# Fitting a nanobody to a cupin domain protein

The site on this target, a cupin domain protein from Actinomycetes, posed a mixed chemical problem. Glutamates and arginines lay beside loops rich in proline and other nonpolar residues. A binder had to cover the greasy surfaces while accommodating charges of both signs, which are costly to strip of water.

The target sequence was: MASVTPDGITRTELQRHLSPASGWELVQTLVQIPRGLESGRHSHPGVEVGYIIQGDVMMEFDDRAPQRLRSGDPFFIPLGAIHNARNIGKVETKMLSTYLIEEGEPLVIPHQ

The starting nanobody sequence was: EVQLVESGGGVVQPGGSLRLSCAASGFIIIRRRMYWYRQAAGIERELIASISRLGVRVYVDSVKGRFTISRDNSENTMYLQMNSLRAEDTGLYYCAKYDRSLATPDSFGTLDGYVWGQGTLVTVSS

Here is the predicted structure of the unmutated complex.
Amino acid sequence: MASVTPDGITRTELQRHLSPASGWELVQTLVQIPRGLESGRHSHPGVEVGYIIQGDVMMEFDDRAPQRLRSGDPFFIPLGAIHNARNIGKVETKMLSTYLIEEGEPLVIPHQ
Amino acid sequence: EVQLVESGGGVVQPGGSLRLSCAASGFIIIRRRMYWYRQAAGIERELIASISRLGVRVYVDSVKGRFTISRDNSENTMYLQMNSLRAEDTGLYYCAKYDRSLATPDSFGTLDGYVWGQGTLVTVSS
């Protein structure tokens, strides 16, 4: 495979726990997106709820209108929704993301 | 040892159909999320469909309505039914499963950690 290009974003796993629902796990990450960068189109094997700690973000979806988010805004990514978080602000984006995903599956499923 | 073997590729006209198979060994296919990827020449592999343990099917927009992922528990085999094929569907088709134990801890958003078959070639041409 051609090299997986580091896009300069980071995801830091903060915690991971089995959920009370068998076969699912809770994962929480801090996502940091430098100015001018983006997460890339991806989906999750579950759902994501999140909160913008800092920054100005365009959350782009394949199947719906984009959503502009600022510090203090929550967001929701439905099961399997392909989305991209693009930093449109002047500072690093920081977001707190919490996922309920299938146990043992990849947190991030990249799309082109 | 986990092995995945794709089959069913071939040459087909635009508008035609093919059914791909992914025979799995070394694990029980219905206990894992399974994936179909494709790779056109000069392009990175792209996800086209997945099916969860619970049977929830997910498709990318470019194949939605044309492709159907399914599995047969008794055969430990996953399928991809491809209808209304187009020239842009030409490529090498892979099935995959993810194994977190094979992934590096900081590899979010990459194809690190996936187990692949050898692929089956689909050519859509007149």

Every verdict on binding came from evaluating the interface of a predicted structure, so structures and outcomes alike were computed, not measured. Numbering runs sequentially along each chain and follows no antibody scheme.

In the starting model, the binder's first recognition loop, CDR1, placed Arg32, Arg33 and Tyr35 around target Glu105. Arg53 in CDR2 met target Gly23, while CDR3 contributed Tyr98, Arg100 and Phe108. All mutations were made in the binder, each round starting from the best design so far.

## Round 1: Tyr98→Met and Arg100→Glu

In this binder, Tyr98→Met with Arg100→Glu was predicted to reduce binding sharply. Tyr98 had rested against target Glu105 and Pro106, while Arg100 had formed a salt bridge with target Glu25 and leaned on target Arg16 despite their like charges. The variant could not be placed reliably on the target. Losing the ring and bringing an acid toward Glu25 were both plausible causes.

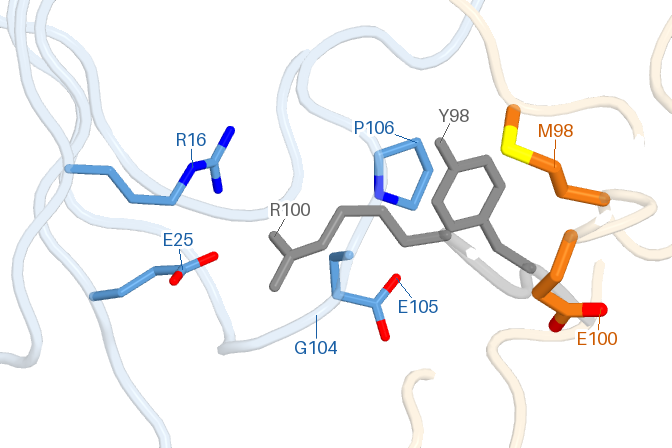
Tyr98→Met and Arg100→Glu, with old side chains in gray, new ones in orange, and target residues including Arg16, Glu25, Glu105 and Pro106 in blue. The close-ups each come from a single predicted structure, whose polar contacts are dashed; only those that persist from model to model count as bonds in the text.

## Round 2: Tyr98→Arg and Phe108→Ser

The binder with Tyr98→Arg and Phe108→Ser was a weaker predicted hit than the best design so far. Arg98 still lay against target Glu105 and Pro106, but the small serine gave up phenylalanine's contacts with target Arg11 and Leu107. The binder also shifted: its Arg53 gained contact with target Trp24 and Glu102, while its Arg33 lost a backbone hydrogen bond to target Glu105.

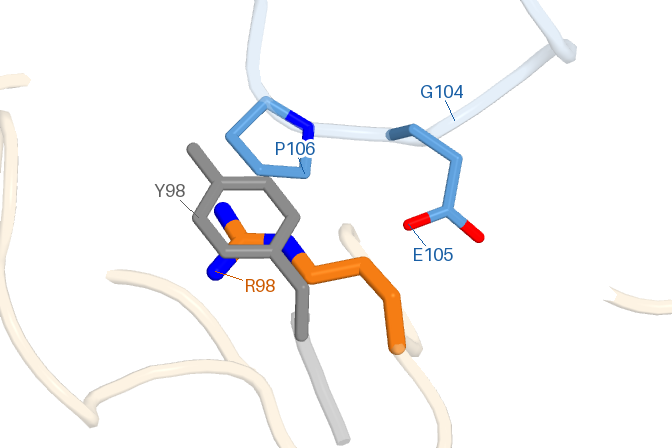
Tyr98→Arg beside target Gly104, Glu105 and Pro106.

## Round 3: Leu54→Lys and Thr110→Arg

Leu54→Lys in CDR2 and Thr110→Arg in CDR3 were expected to leave the complex about as stable as before. Leu54 had only grazed target Trp24, and lysine found no lasting partner. Position 110 traded a faint touch on target Pro110 for one on target Val4. These peripheral positions probably left the new charges in water, and the starting design was kept.

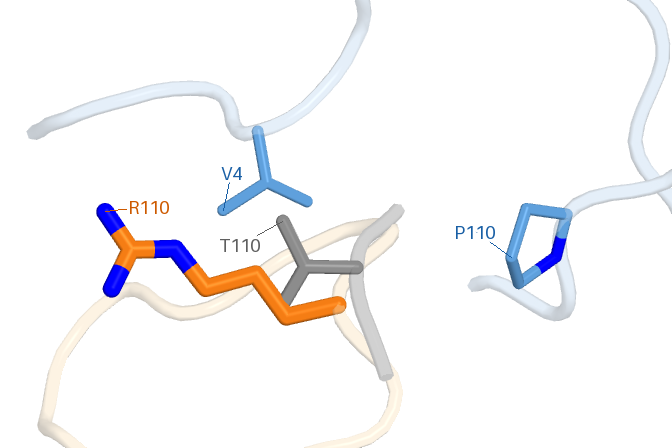
Thr110→Arg with target Val4 and Pro110.

## Round 4: Phe108→Tyr and Leu111→Thr

In the variant with Phe108→Tyr and Leu111→Thr, both in CDR3, the modelled interaction was preserved. Tyrosine retained the ring's contacts with target Arg11 and Leu107 and added target Val108, while threonine lost leucine's marginal contact with target Pro110. These small adjustments brought no net benefit and were not carried forward.

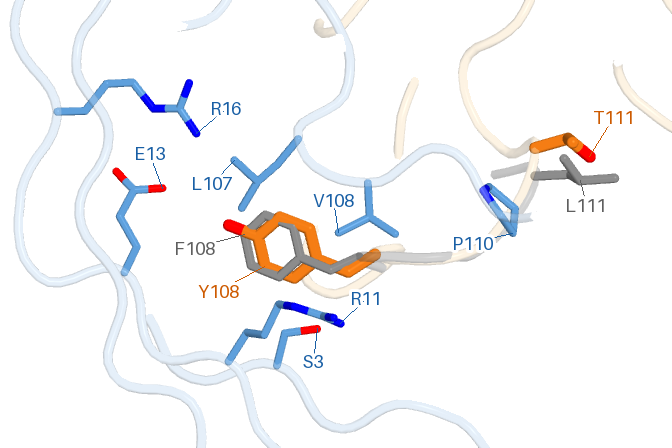
Phe108→Tyr and Leu111→Thr near target Arg11, Leu107, Val108 and Pro110.

## Round 5: Val56→Leu and Tyr98→Leu

With Val56→Leu and Tyr98→Leu introduced, the computed verdict was severe impairment. Val56 in CDR2 had merely brushed target Leu79, whereas Tyr98 had covered target Glu105 and Pro106. No dependable arrangement of the complex emerged. Aromatic faces pair well with proline rings, which branched leucine may have imitated poorly, although the change at 56 could also have contributed.

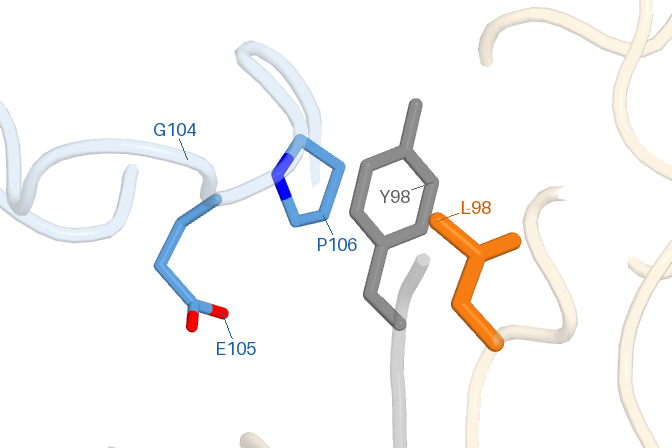
Tyr98→Leu beside target Gly104, Glu105 and Pro106.

## Round 6: Arg33→Asn and Val56→Lys

The predicted outcome of Arg33→Asn with Val56→Lys was a loss of binding. Arg33 had stretched across target Pro45 and Glu105, with a backbone hydrogen bond to the latter and a salt bridge to target Glu102. The variant's placement was uncertain. Asparagine may have been too short to fill that space, and lysine may have been unwelcome near target Leu79.

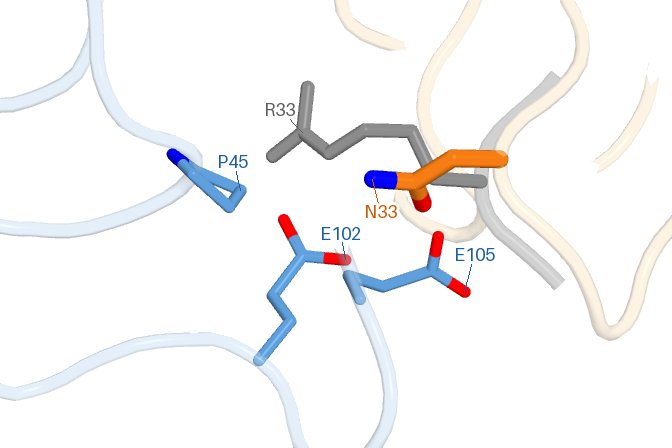
Arg33→Asn with target Pro45, Glu102 and Glu105.

## Round 7: Arg33→Ser and Arg100→Tyr

In this binder, Arg33→Ser with Arg100→Tyr greatly reduced predicted binding. The arginines had paired with target Glu102 and Glu25, respectively, and neither replacement could form a salt bridge. Serine also offered little surface to target Pro45. The model settled on no credible complex, and the effects of charge and shape could not be separated.

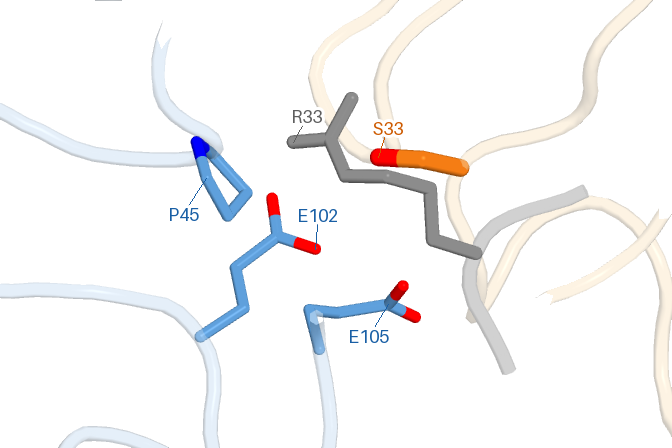
Arg33→Ser with target Pro45, Glu102 and Glu105.

## Round 8: Phe108→Arg and Gly109→Met

The binder with Phe108→Arg and Gly109→Met was predicted to be a hit comparable to the best design so far. Arg108 left target Leu107 but hydrogen-bonded to target Ser3 and the backbone of target Arg11. Next to it in CDR3, Met109 settled against target Thr5, Val108 and Pro110, where glycine had offered little. The cost of ordering long, flexible side chains may have cancelled these gains, and neither was kept.

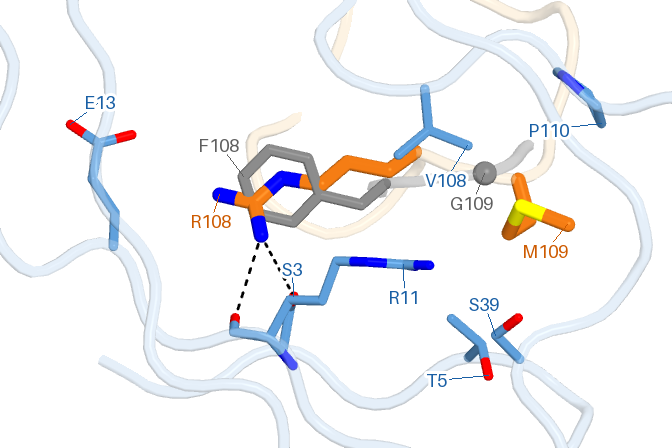
Phe108→Arg and Gly109→Met among target Ser3, Thr5, Arg11, Val108 and Pro110.

## Round 9: Arg33→Glu and Arg100→Lys

Arg33→Glu and Arg100→Lys were expected to weaken the complex. The new contacts could not be trusted, but glutamate would have put a shorter, negative side chain near target Glu102 and Glu105. Lysine retained the charge that had complemented target Glu25, yet lacked arginine's flat guanidinium group, which may have suited the contact with target Arg16.

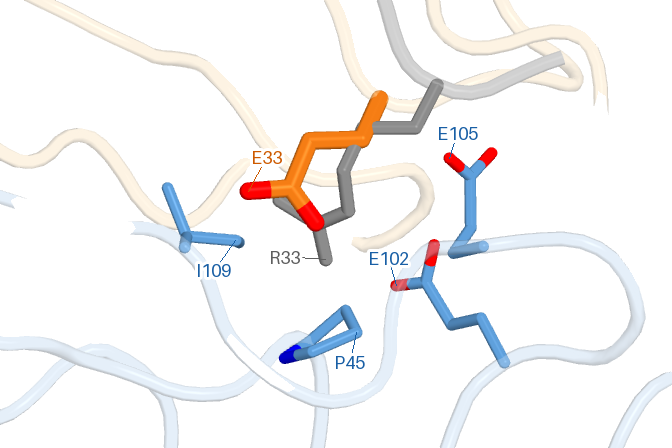
Arg33→Glu with target Pro45, Glu102, Glu105 and Ile109.

## Round 10: Arg33→Ala and Phe108→Asp

In the Arg33→Ala and Phe108→Asp variant, the computed interaction was greatly weakened. No clear binding geometry remained. Alanine presumably left a gap beside target Pro45 and Glu102, while aspartate lacked the broad surface that had met target Arg11 and Leu107. Any attraction between the new acid and Arg11 was apparently insufficient to compensate.

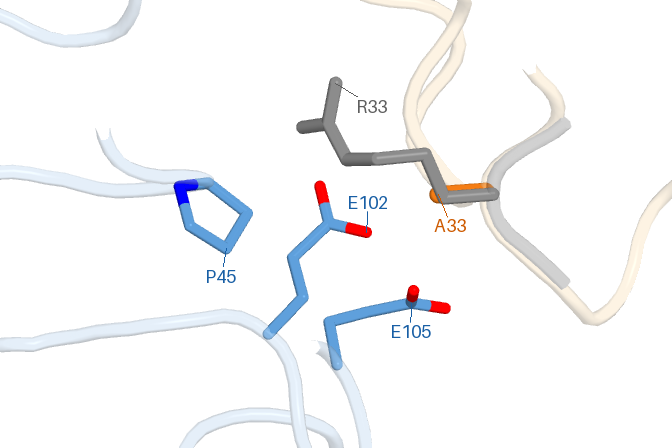
Arg33→Ala with target Pro45, Glu102 and Glu105.

## Round 11: Tyr35→Arg and Val56→Leu

When Tyr35→Arg and Val56→Leu were introduced, the predicted verdict was heavy impairment. Tyr35 had both hydrogen-bonded to target Glu105 and nestled against target Pro106 and Ile109, while Val56 had hardly reached target Leu79. The variant's orientation was unresolved. A charged group may have fitted poorly against tyrosine's nonpolar neighbors, though neither mutation was tested alone.

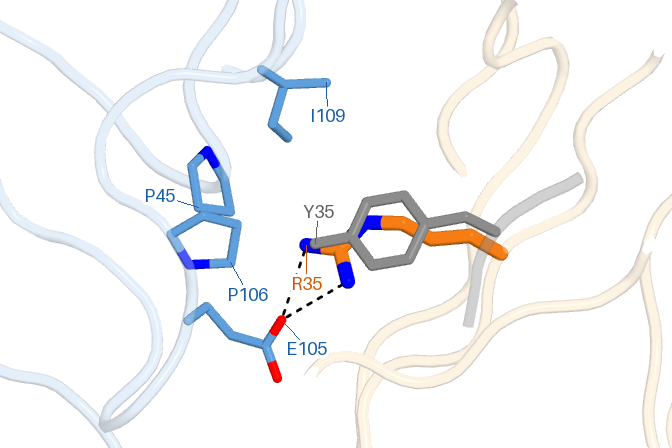
Tyr35→Arg near target Pro45, Glu105, Pro106 and Ile109.

## Round 12: Arg100→Phe and Tyr114→Gln

The modelled outcome of Arg100→Phe with Tyr114→Gln was a large loss of binding. Phenylalanine could not reproduce the salt bridge to target Glu25, and Tyr114 in CDR3 had only skimmed target Pro106 and Ile109. The missing charge pair was one possible cause and an altered loop shape another, but there was no reliable structure to distinguish them.

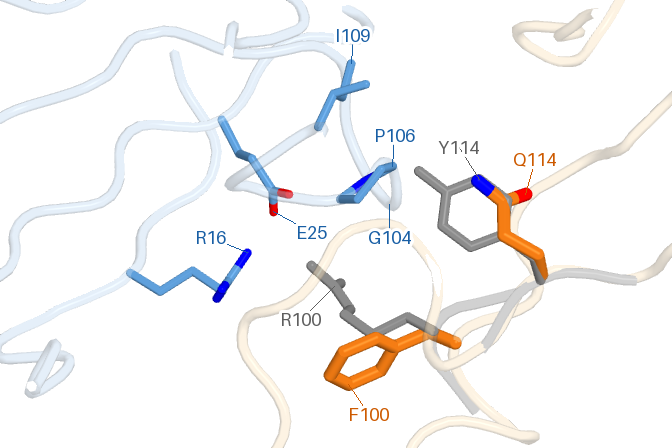
Arg100→Phe and Tyr114→Gln, superimposed on the earlier design's pose, with target Arg16, Glu25, Pro106 and Ile109.

## Round 13: Tyr98→Phe and Phe108→Gln

In this binder, Tyr98→Phe with Phe108→Gln did not appreciably alter predicted binding. Phe98 maintained the contacts with target Glu105 and Pro106, suggesting that the ring mattered more than its hydroxyl. Gln108 exchanged the contacts with target Arg11 and Leu107 for a hydrogen bond to the backbone of target Val108. The starting design remained the best so far.

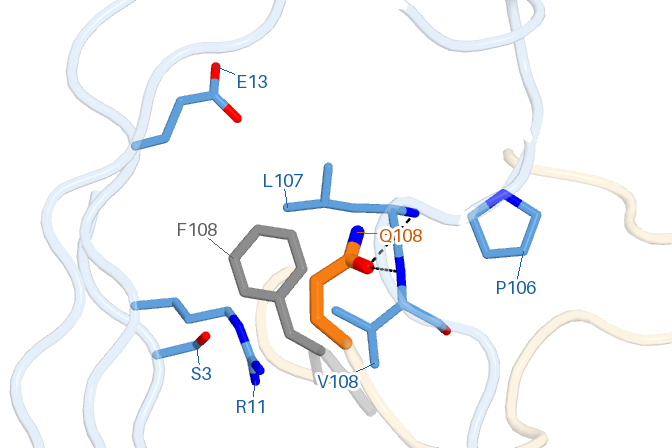
Phe108→Gln near target Arg11, Leu107 and Val108.

## Round 14: Arg33→Trp and Phe108→Tyr

The binder with Arg33→Trp and Phe108→Tyr was a stronger predicted hit than the best design so far, and both mutations were carried forward. Trp33 surrendered the salt bridge but kept the backbone hydrogen bond to target Glu105 and spread over target Pro45, Leu79, Glu102 and Glu105. Tyr108 held target Arg11 and Leu107, reached target Ser3 and hydrogen-bonded to target Glu13. CDR2 gained contacts with target Trp24, Leu79 and Glu102.

Position 33 therefore seemed to need bulk more than positive charge. Tyr108 had brought no gain alongside Thr111 in round 4, but its contacts differed here, so the credit belonged to the pair.

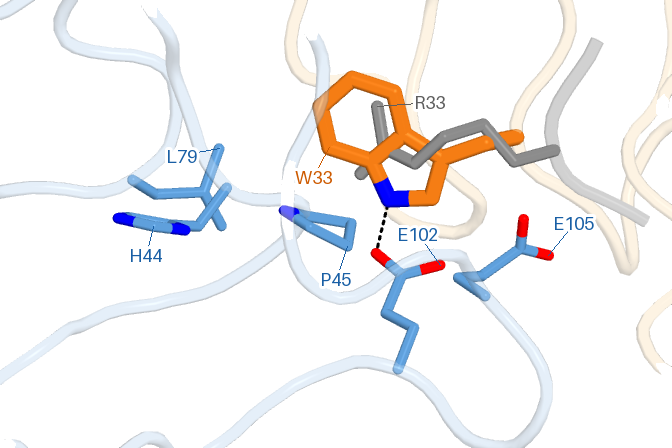
Arg33→Trp among target His44, Pro45, Leu79, Glu102 and Glu105.

## Round 15: Ile29→Phe and Arg32→Lys

Ile29→Phe and Arg32→Lys, both in CDR1, were expected to leave the strength of the complex essentially unchanged. Neither side chain at 29 engaged the target consistently. Lys32 reproduced arginine's salt bridge to target Glu105 and its hydrogen bond to the backbone of target Gly104, suggesting that either cation could serve. The round 14 design was retained.

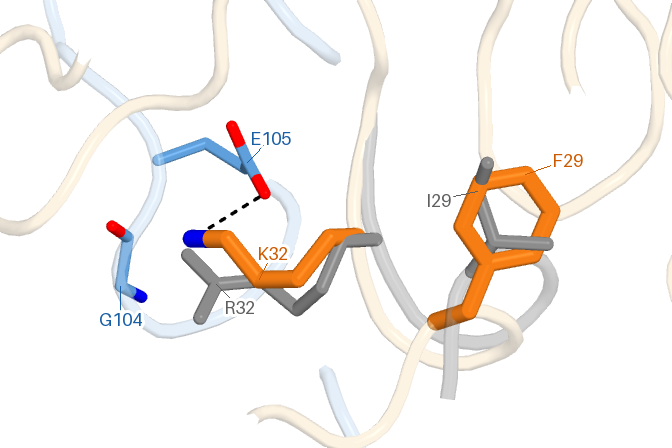
Arg32→Lys and Ile29→Phe with target Gly104 and Glu105.

## Round 16: Val58→Phe and Asp106→Asn

In the Val58→Phe and Asp106→Asn variant, the predicted interaction was strengthened, and both mutations were kept. In CDR2, Val58 had touched target Gly80, and the larger ring extended that contact to target Leu79. In CDR3, Asp106 had rested on target Ser3, whereas asparagine only brushed target Ser3 and Arg11. Binder Arg100 lost contacts with target Gly104 and Glu105, as did binder Tyr108 with Ser3. Broader nonpolar contact, removal of a charge, or both may have outweighed those losses.

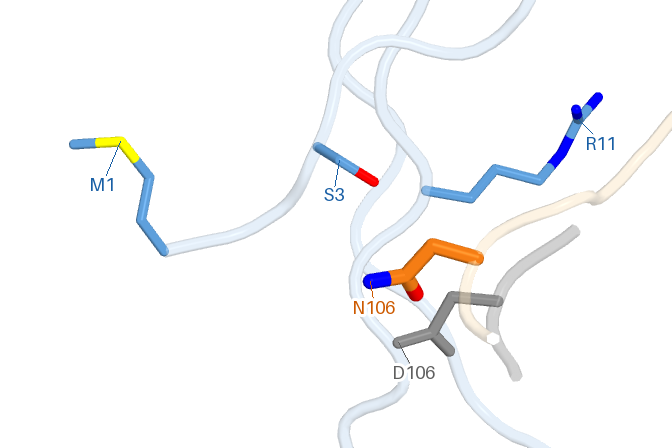
Asp106→Asn near target Met1, Ser3 and Arg11.

## What the predictions favored

The best design overall came from round 16 and carried Arg33→Trp, Val58→Phe, Asp106→Asn and Phe108→Tyr. Its predicted binding was far better than that of the start, although the modelled interface was only moderately certain.

Its sequence was: EVQLVESGGGVVQPGGSLRLSCAASGFIIIRRWMYWYRQAAGIERELIASISRLGVRFYVDSVKGRFTISRDNSENTMYLQMNSLRAEDTGLYYCAKYDRSLATPNSYGTLDGYVWGQGTLVTVSS

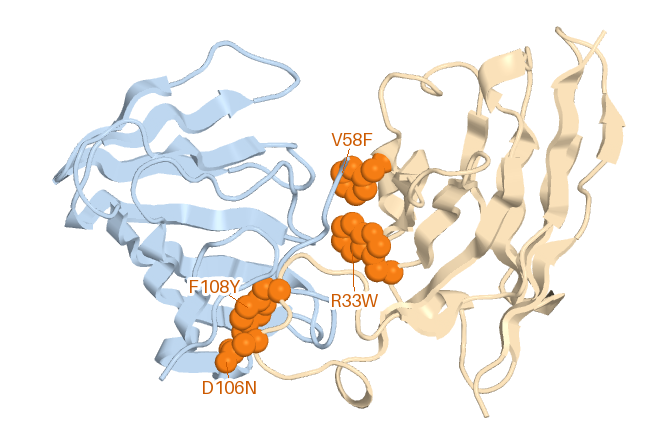
The whole final complex, with the target in pale blue, the binder in pale orange, and side chains that differ from the start as orange spheres.

The predictions favored aromatic side chains around the target loop bearing Glu105 and Pro106. That meant tryptophan at binder position 33, tyrosine at 35, and tyrosine or phenylalanine at 98, with arginine or lysine at 32 to pair with the glutamate. They also favored keeping binder Arg100 opposite target Glu25. Phe58 extended the interface over target Leu79, in company with a neutral Asn106 in the binder. Position 108 tolerated several larger side chains, with tyrosine able to meet both target Leu107 and Glu13.

The predictions disfavored variants with shorter residues at binder position 33, nonaromatic residues at 98, arginine at 35, serine or aspartate at 108, or any of the tested replacements at 56 or 100. Because mutations always came in pairs, these preferences remained inferences, particularly at 56 and 108, where every loss also involved a change near target Glu105.